Side-chain swaps in a nanobody against acetyl xylan esterase

Target, acetyl xylan esterase from Actinomycetes (possibly a single domain): MSDAVIGKLADWIKEKNPEILELPEDLDIVETRTVTSLQFVEFLLYIEELRGSPIPADAMEIDSFRTLRSIADRHFAPTLATGE

Starting nanobody, 120 residues: EVQLVESGGGLVQPGGSLTLSCAASGSISRILSMAWYRQAPGKKRELVAEINIFGLIDYMDSVKGRFTISRDNAKNSVYLQMNSLRAEDTAVYYCAARDRPSLGGIMFHWGQGTLVTVSS

In silico complex, binder last:
């Protein structure tokens, strides 16, 4: 599930920025300015669409959105624990 | 509906400073960014500065180092501090907001504008 989410996130960014050929899951997309301020807003809306729900206000923290891995881990974590 | 009210425009000498303010009110769903645009007579409206909900900011090249955008989330307000003003900064400045209502899509909201005149 996390790998499928990471793939969709990467595809979205590459679609908006065709010059990007590789988008490693641990690349800091904030520090590198991989997306613009507006694209980040659009990206947030796409993330909520993939989640099927809004991101809670207490989870709206910039560090959780720095990499595709952190987005997947922090905003798409499974609700069911192992052992189910 | 969202209403945006700009204030702070006026006449200022070259090299001077001015602070624009914009307050959002009304049926505010979730504002994802706020921005300042400007339009001089006979020119296209252009983005001056934008700040999103994470505080990430973009400026147009000609204002970098002179203008500073900031946001007060508690007041749903955005500010534009304009320093070292030049004649070419003369324009009507518009506040804009990008809002996501509960149904999909992005709603754009515009203020009515505030005139900034930079003249001797």
């Amino acid at each position: 599930m996390s790998d499928a989410v990471i793939g969709k996130l990467a595809d979205w960014i590459k679609e908006k920025n065709p010059e990007i050929l590789e988008l490693p899951e641990d690349l800091d997309i904030v520090e590198t300015r991989t997306v613009t301020s507006l694209q980040f807003v659009e990206f947030l809306l796409y993330i909520e669409e993939l989640r099927g729900s809004p991101i809670p206000a207490d989870a709206m923290e910039i560090d959780s959105f720095r990499t595709l891995r952190s987005i997947a881990d922090r905003h798409f974590a499974p609700t069911l624990a192992t052992g189910e | 509906e969202v209403q945006l009210v700009e204030s702070g425009g006026g006449l200022v000498q070259p090299g001077g400073s001015l602070t624009l303010s914009c307050a959002a009110s009304g049926s505010i769903s979730r504002i994802l960014s706020m921005a300042w645009y400007r339009q001089a007579p006979g020119k296209k409206r252009e983005l001056v500065a934008e700040i999103n909900i994470f505080g990430l900011i973009d400026y147009m090249d000609s204002v970098k180092g002179r203008f500073t955008i900031s946001r007060d989330n508690a007041k749903n307000s955005v500010y534009l501090q304009m320093n070292s003003l030049r004649a070419e900064d003369t324009a009507v400045y518009y506040c804009a907001a990008r809002d996501r209502p509960s149904l999909g899509g992005i709603m754009f909201h515009w203020g009515q504008g505030t005139l900034v005149t930079v003249s001797s």

The site was a mostly helical surface where target V30, L38, F40, V41, L44, L45, M60, I62 and F65 offered hydrophobic contact, and R33, S37 and E48 offered polar partners. The nanobody met it mainly through CDR2, with help from CDR1 and CDR3. Residues are numbered sequentially along each chain, not by an antibody scheme. All structures and binding effects here were computed, so experiments might show something different.

The first variant combined the binder swaps N52→Q, D58→T, R98→F and R100→M, and predicted binding was greatly reduced relative to the start. Binder N52 and D58 had hydrogen-bonded to the backbone of target S37, and D58 had formed a salt bridge with target R33. The two arginines had rested against target L38 and L45. The variant could not be placed reliably, so disruption of the polar contacts was only a plausible cause.

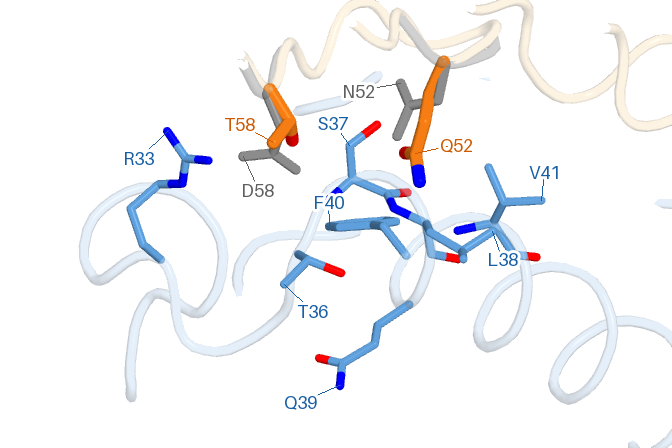
N52→Q and D58→T laid onto the earlier pose near target R33, S37 and V41, with old side chains gray, new ones orange and target residues blue. In every panel, a dashed line is a polar contact in that particular model; some don't hold up in repeat predictions, and the text doesn't count them.

With L32→F and S33→T, predicted binding was much weaker. Binder L32 had lain against target V41 and L45, while binder S33 only grazed V41. Both swaps added bulk and may have crowded this helix, although the new contacts were uncertain.

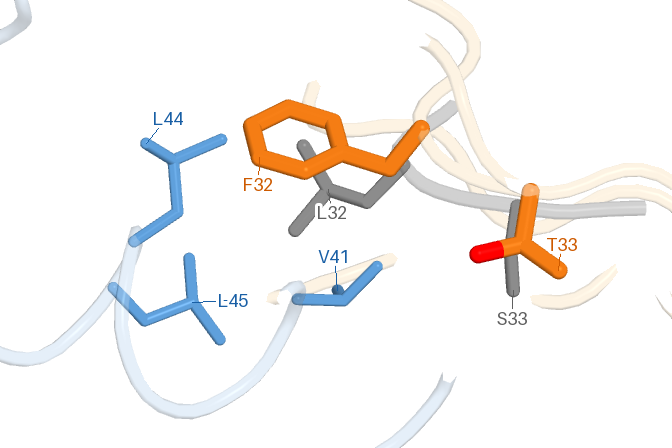
L32→F and S33→T beside target V41, L44 and L45.

The pair L56→V and R98→L was expected to reduce affinity. Binder L56 had nestled among target V30, F40 and I62, its backbone hydrogen-bonded to S37, and binder R98 had leaned on target L38. No dependable arrangement emerged, but the shorter side chains may have fallen short of those surfaces.

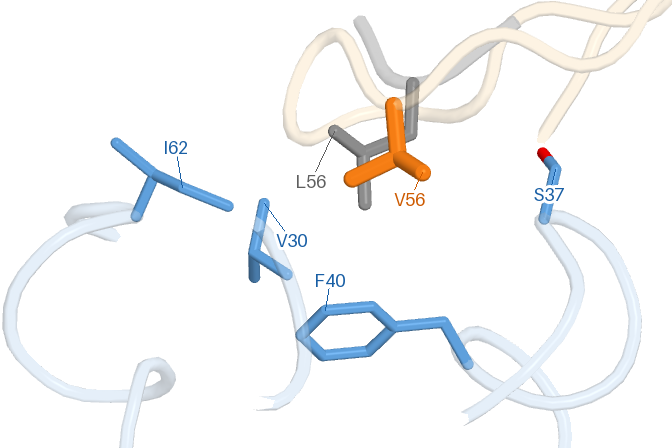
L56→V among target V30, S37, F40 and I62.

Combining N52→H, L56→F, D99→E and G105→S sharply reduced predicted binding. Binder D99 and G105 had made no lasting contact with the target. Suspicion therefore fell on the rings introduced at 52 and 56, both positions that had bonded to target S37, though there was no trustworthy structure to confirm it.

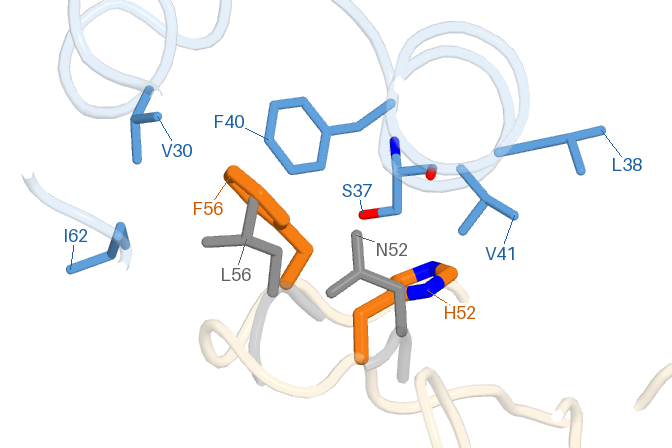
L56→F and N52→H near target V30, S37, F40 and V41.

A variant with R30→S, L56→F, R98→T and R100→G had far weaker predicted binding. Binder R30 had formed a salt bridge with target E48, and the other arginines had covered target L38 and L45. Small replacements could offer neither that charge nor that reach. The binding geometry was unresolved, and their effect could not be separated from that of F56.

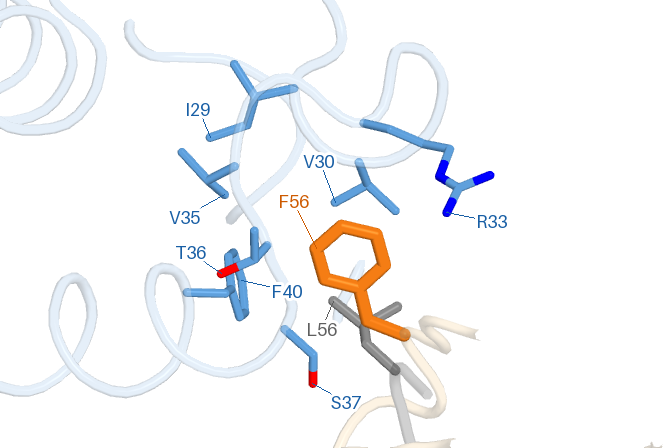
L56→F with target V30, R33, S37 and F40.

Together, S33→V, F54→D, I57→M and D58→L were expected to reduce affinity greatly. Binder F54 had sat in a hydrophobic patch of target F40, L44, M60, I62 and F65, where burying a carboxylate would probably be costly. Leucine at 58 also could not keep the salt bridge to target R33. Binder S33 and I57 had made only glancing contacts, and the variant's own contacts could not be established.

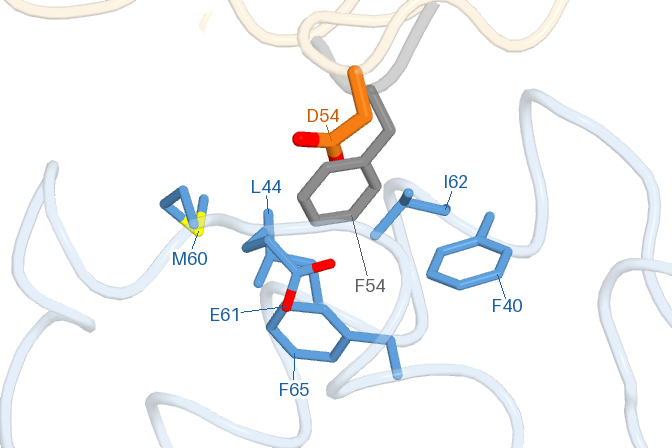
F54→D laid onto the earlier pose among target F40, L44, M60, I62 and F65.

The single swap D58→K left predicted binding much weaker. Aspartate had paired with target R33 and accepted a hydrogen bond from the S37 backbone. Lysine could do neither and would bring a positive charge toward the arginine. Although the complex was not reliably modelled, this variant isolated binder position 58 as sensitive.

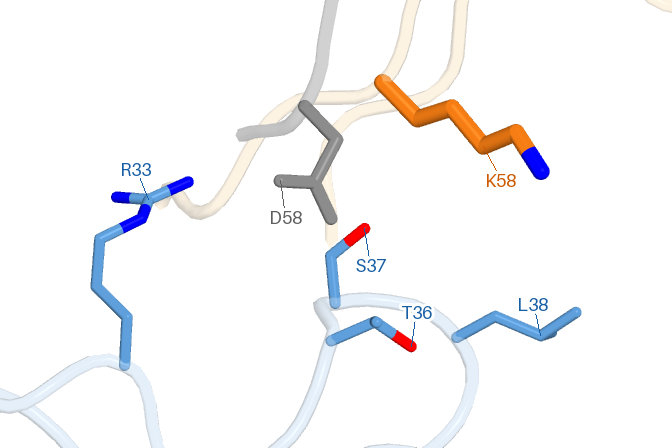
D58→K beside target R33, T36, S37 and L38.

With N52→T and F54→L, predicted binding was reduced. Threonine may have missed the hydrogen bond to the target S37 backbone, and leucine may have filled the patch around target F40 and F65 less fully than phenylalanine. The placement was too uncertain to tell.

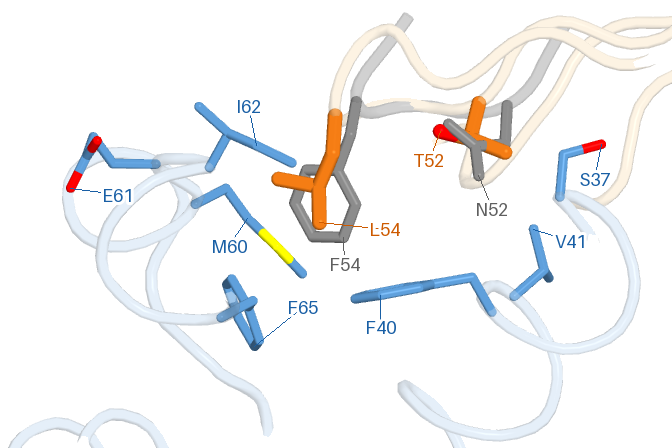
F54→L and N52→T near target S37, F40, M60 and F65.

L103→I left predicted binding essentially unchanged. Neither side chain held a steady contact with the target, consistent with a neutral swap. The starting sequence remained the best design so far.

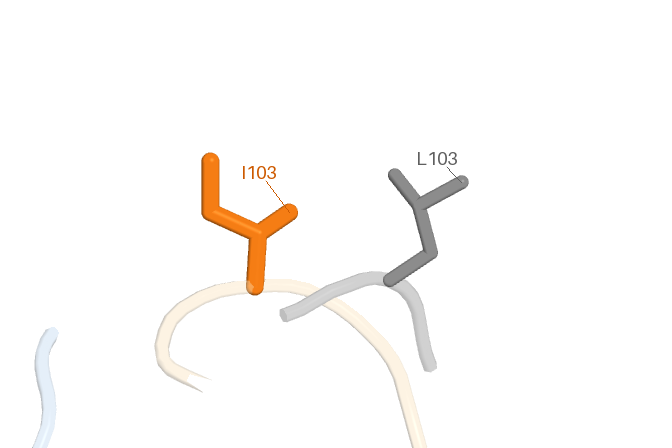
L103→I, with no target residue close enough to be drawn.

N52→S with R100→W was expected to reduce affinity sharply. Serine might have been too short to reach the target S37 backbone, and a rigid indole might have fitted target L45 less well than the flexible arginine. Without a credible model of the complex, neither explanation could be preferred.

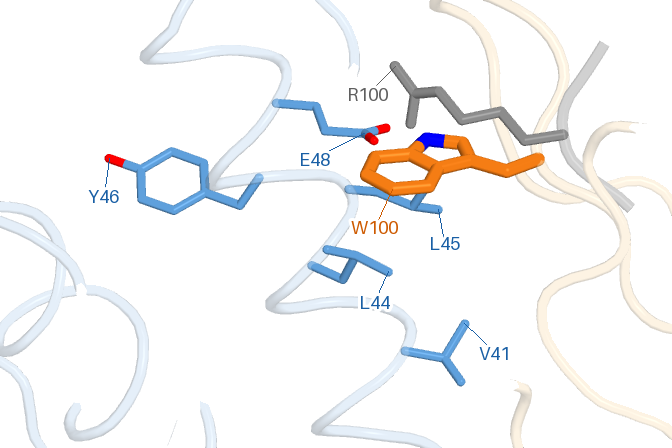
R100→W laid onto the earlier pose near target V41, L45 and E48.

A variant with R30→M, R100→K, L103→I and I106→L had stronger predicted binding. Binder position 30 gave up its salt bridge to target E48, and the methionine settled against target A57 and M60. Binder K100 took over the pairing with E48, whereas R100 had rested on target L45. Binder L106 kept the contact with L45, and I103 still had no steady partner. Elsewhere, binder N52 gained packing against target S37, and binder L32 lost touch with target L45.

The benefit may have come from adding hydrophobic contact while keeping E48 paired, but no single swap could be credited. All four were carried forward in the new best design so far.

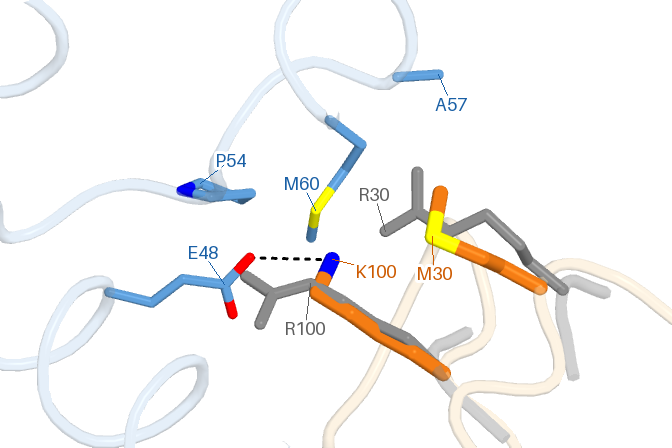
R100→K and R30→M, with the old binder laid onto the new pose, near target E48, P54, A57 and M60.

On that background, S33→I and R98→L reduced predicted binding. Binder I33 reached target L38 and V41, where serine had only brushed V41, and binder E50 gained contact with target S37. However, binder L98 lost the arginine's contact with target L38 and merely skimmed V41, while binder K100 lost its packing against target E48. The losses apparently outweighed the gains.

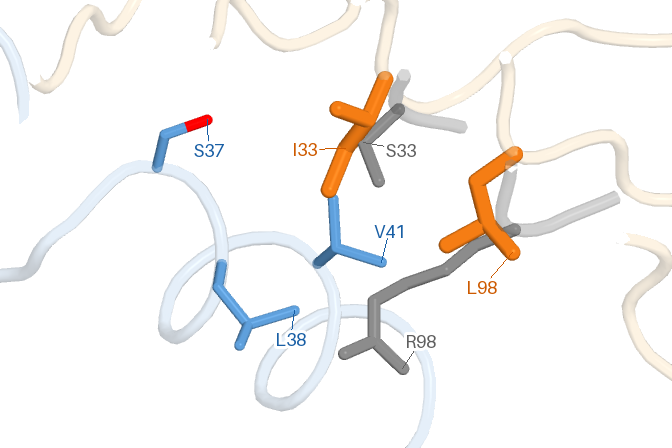
S33→I and R98→L beside target S37, L38 and V41.

With N52→H and L56→F, predicted binding was far weaker than for the best design so far. Binder N52 and L56 had both hydrogen-bonded to target S37, and the leucine had fitted against target V30 and F40. The new geometry was unreliable, but the result suggested that this region could not accommodate both rings.

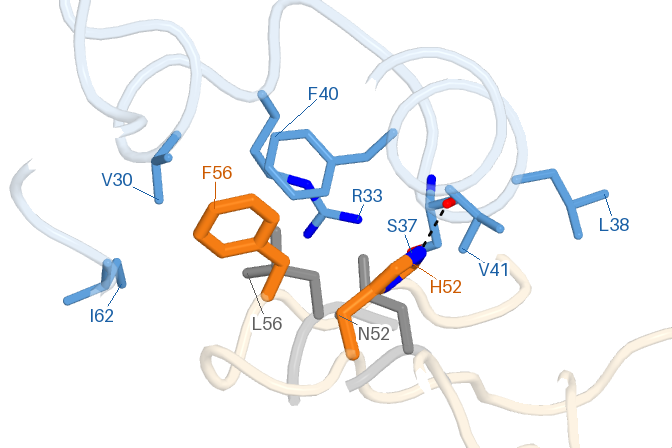
L56→F and N52→H among target V30, R33, S37 and F40.

E50→D with S102→G was expected to enhance affinity. The shorter acid at binder position 50 kept the contact with target L38 and added a hydrogen bond to S37. Binder G102 lightly touched target P54, where serine had had no steady partner. The hydrogen bond was a plausible cause, though glycine may also have eased the CDR3 conformation. Both swaps were kept.

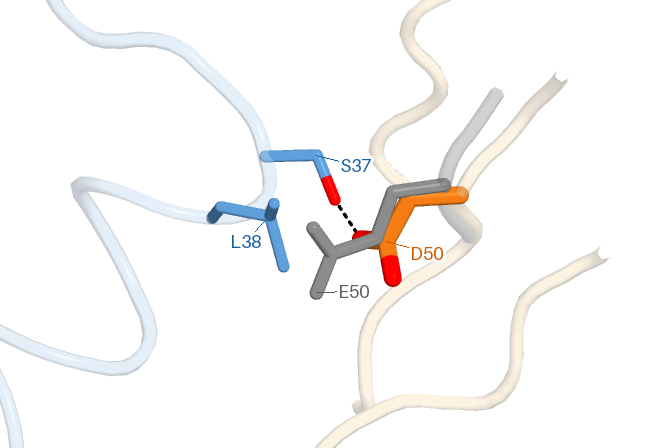
E50→D next to target S37 and L38.

F108→E improved predicted binding and joined the best design so far. Neither residue made steady contact with the target. Binder F54 gained a contact with target E61, but the contacts did not clearly explain the improvement.

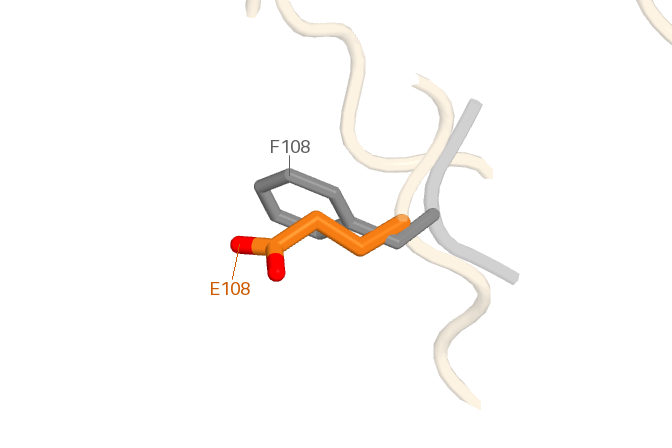
F108→E, with no target residue near enough to be shown.

The combination D50→E, N52→F, I57→T and K100→R greatly reduced predicted binding. Binder E50 lost hold of target S37 and L38. Binder F52 lay against target S37, L38 and V41 but lacked the asparagine's hydrogen bonds. Binder T57 only grazed target R33, to which the I57 backbone had bonded. Binder F54 and L56 also lost contact with target L44 and V30, respectively, and binder D58 lost its bond to the target S37 backbone. Since binder R100 kept the lysine's contacts with target L45 and E48, the damage probably arose in CDR2.

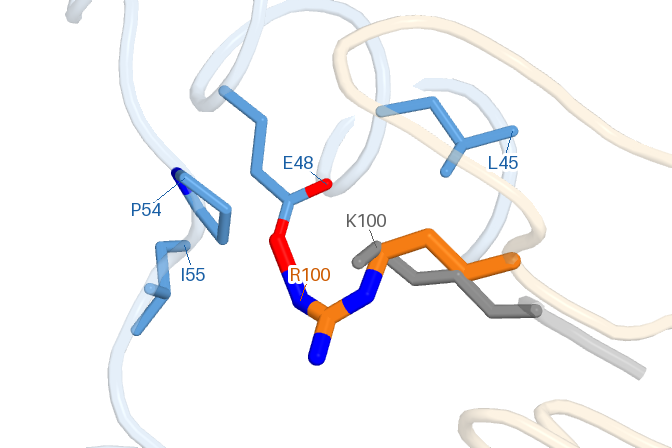
K100→R near target L45, E48, P54 and I55.

The best design overall carried R30→M, E50→D, R100→K, S102→G, L103→I, I106→L and F108→E. Its predicted binding was far stronger than that of the start, with moderate confidence in the modelled interface.

Final sequence: EVQLVESGGGLVQPGGSLTLSCAASGSISMILSMAWYRQAPGKKRELVADINIFGLIDYMDSVKGRFTISRDNAKNSVYLQMNSLRAEDTAVYYCAARDKPGIGGLMEHWGQGTLVTVSS

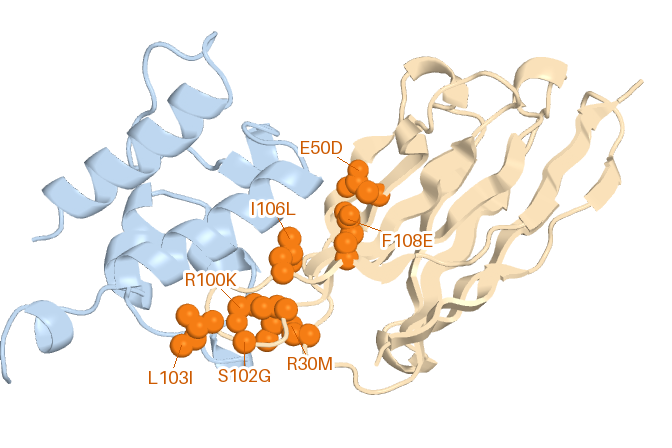
The whole final complex, with the target pale blue, the binder pale orange and side chains that differ from the start as orange spheres.

The predictions favored a CDR2 that joined compact polar side chains to a hydrophobic anchor. Binder D50, N52 and D58 hydrogen-bonded to target S37, and D58 also paired with target R33. Aromatic binder F54 occupied the patch of target F40, L44, M60, I62 and F65, while binder L56 covered target V30 and F40.

Around that core, the favored design set binder M30 against target A57 and M60, and binder L32, I103 and L106 against target V41, P54 and L45, respectively. It used long basic side chains at binder 98, over target L38, and at 100, paired with target E48. Glutamate was preferred to phenylalanine at binder 108, without direct contact.

The clearest thing to avoid was a positive charge at binder 58. The predictions also disfavored every variant that replaced binder N52, F54, L56 or R98, although those swaps always came with others. Above all, they favored keeping the hydrogen bonds around target S37 and the neighboring hydrophobic patch filled.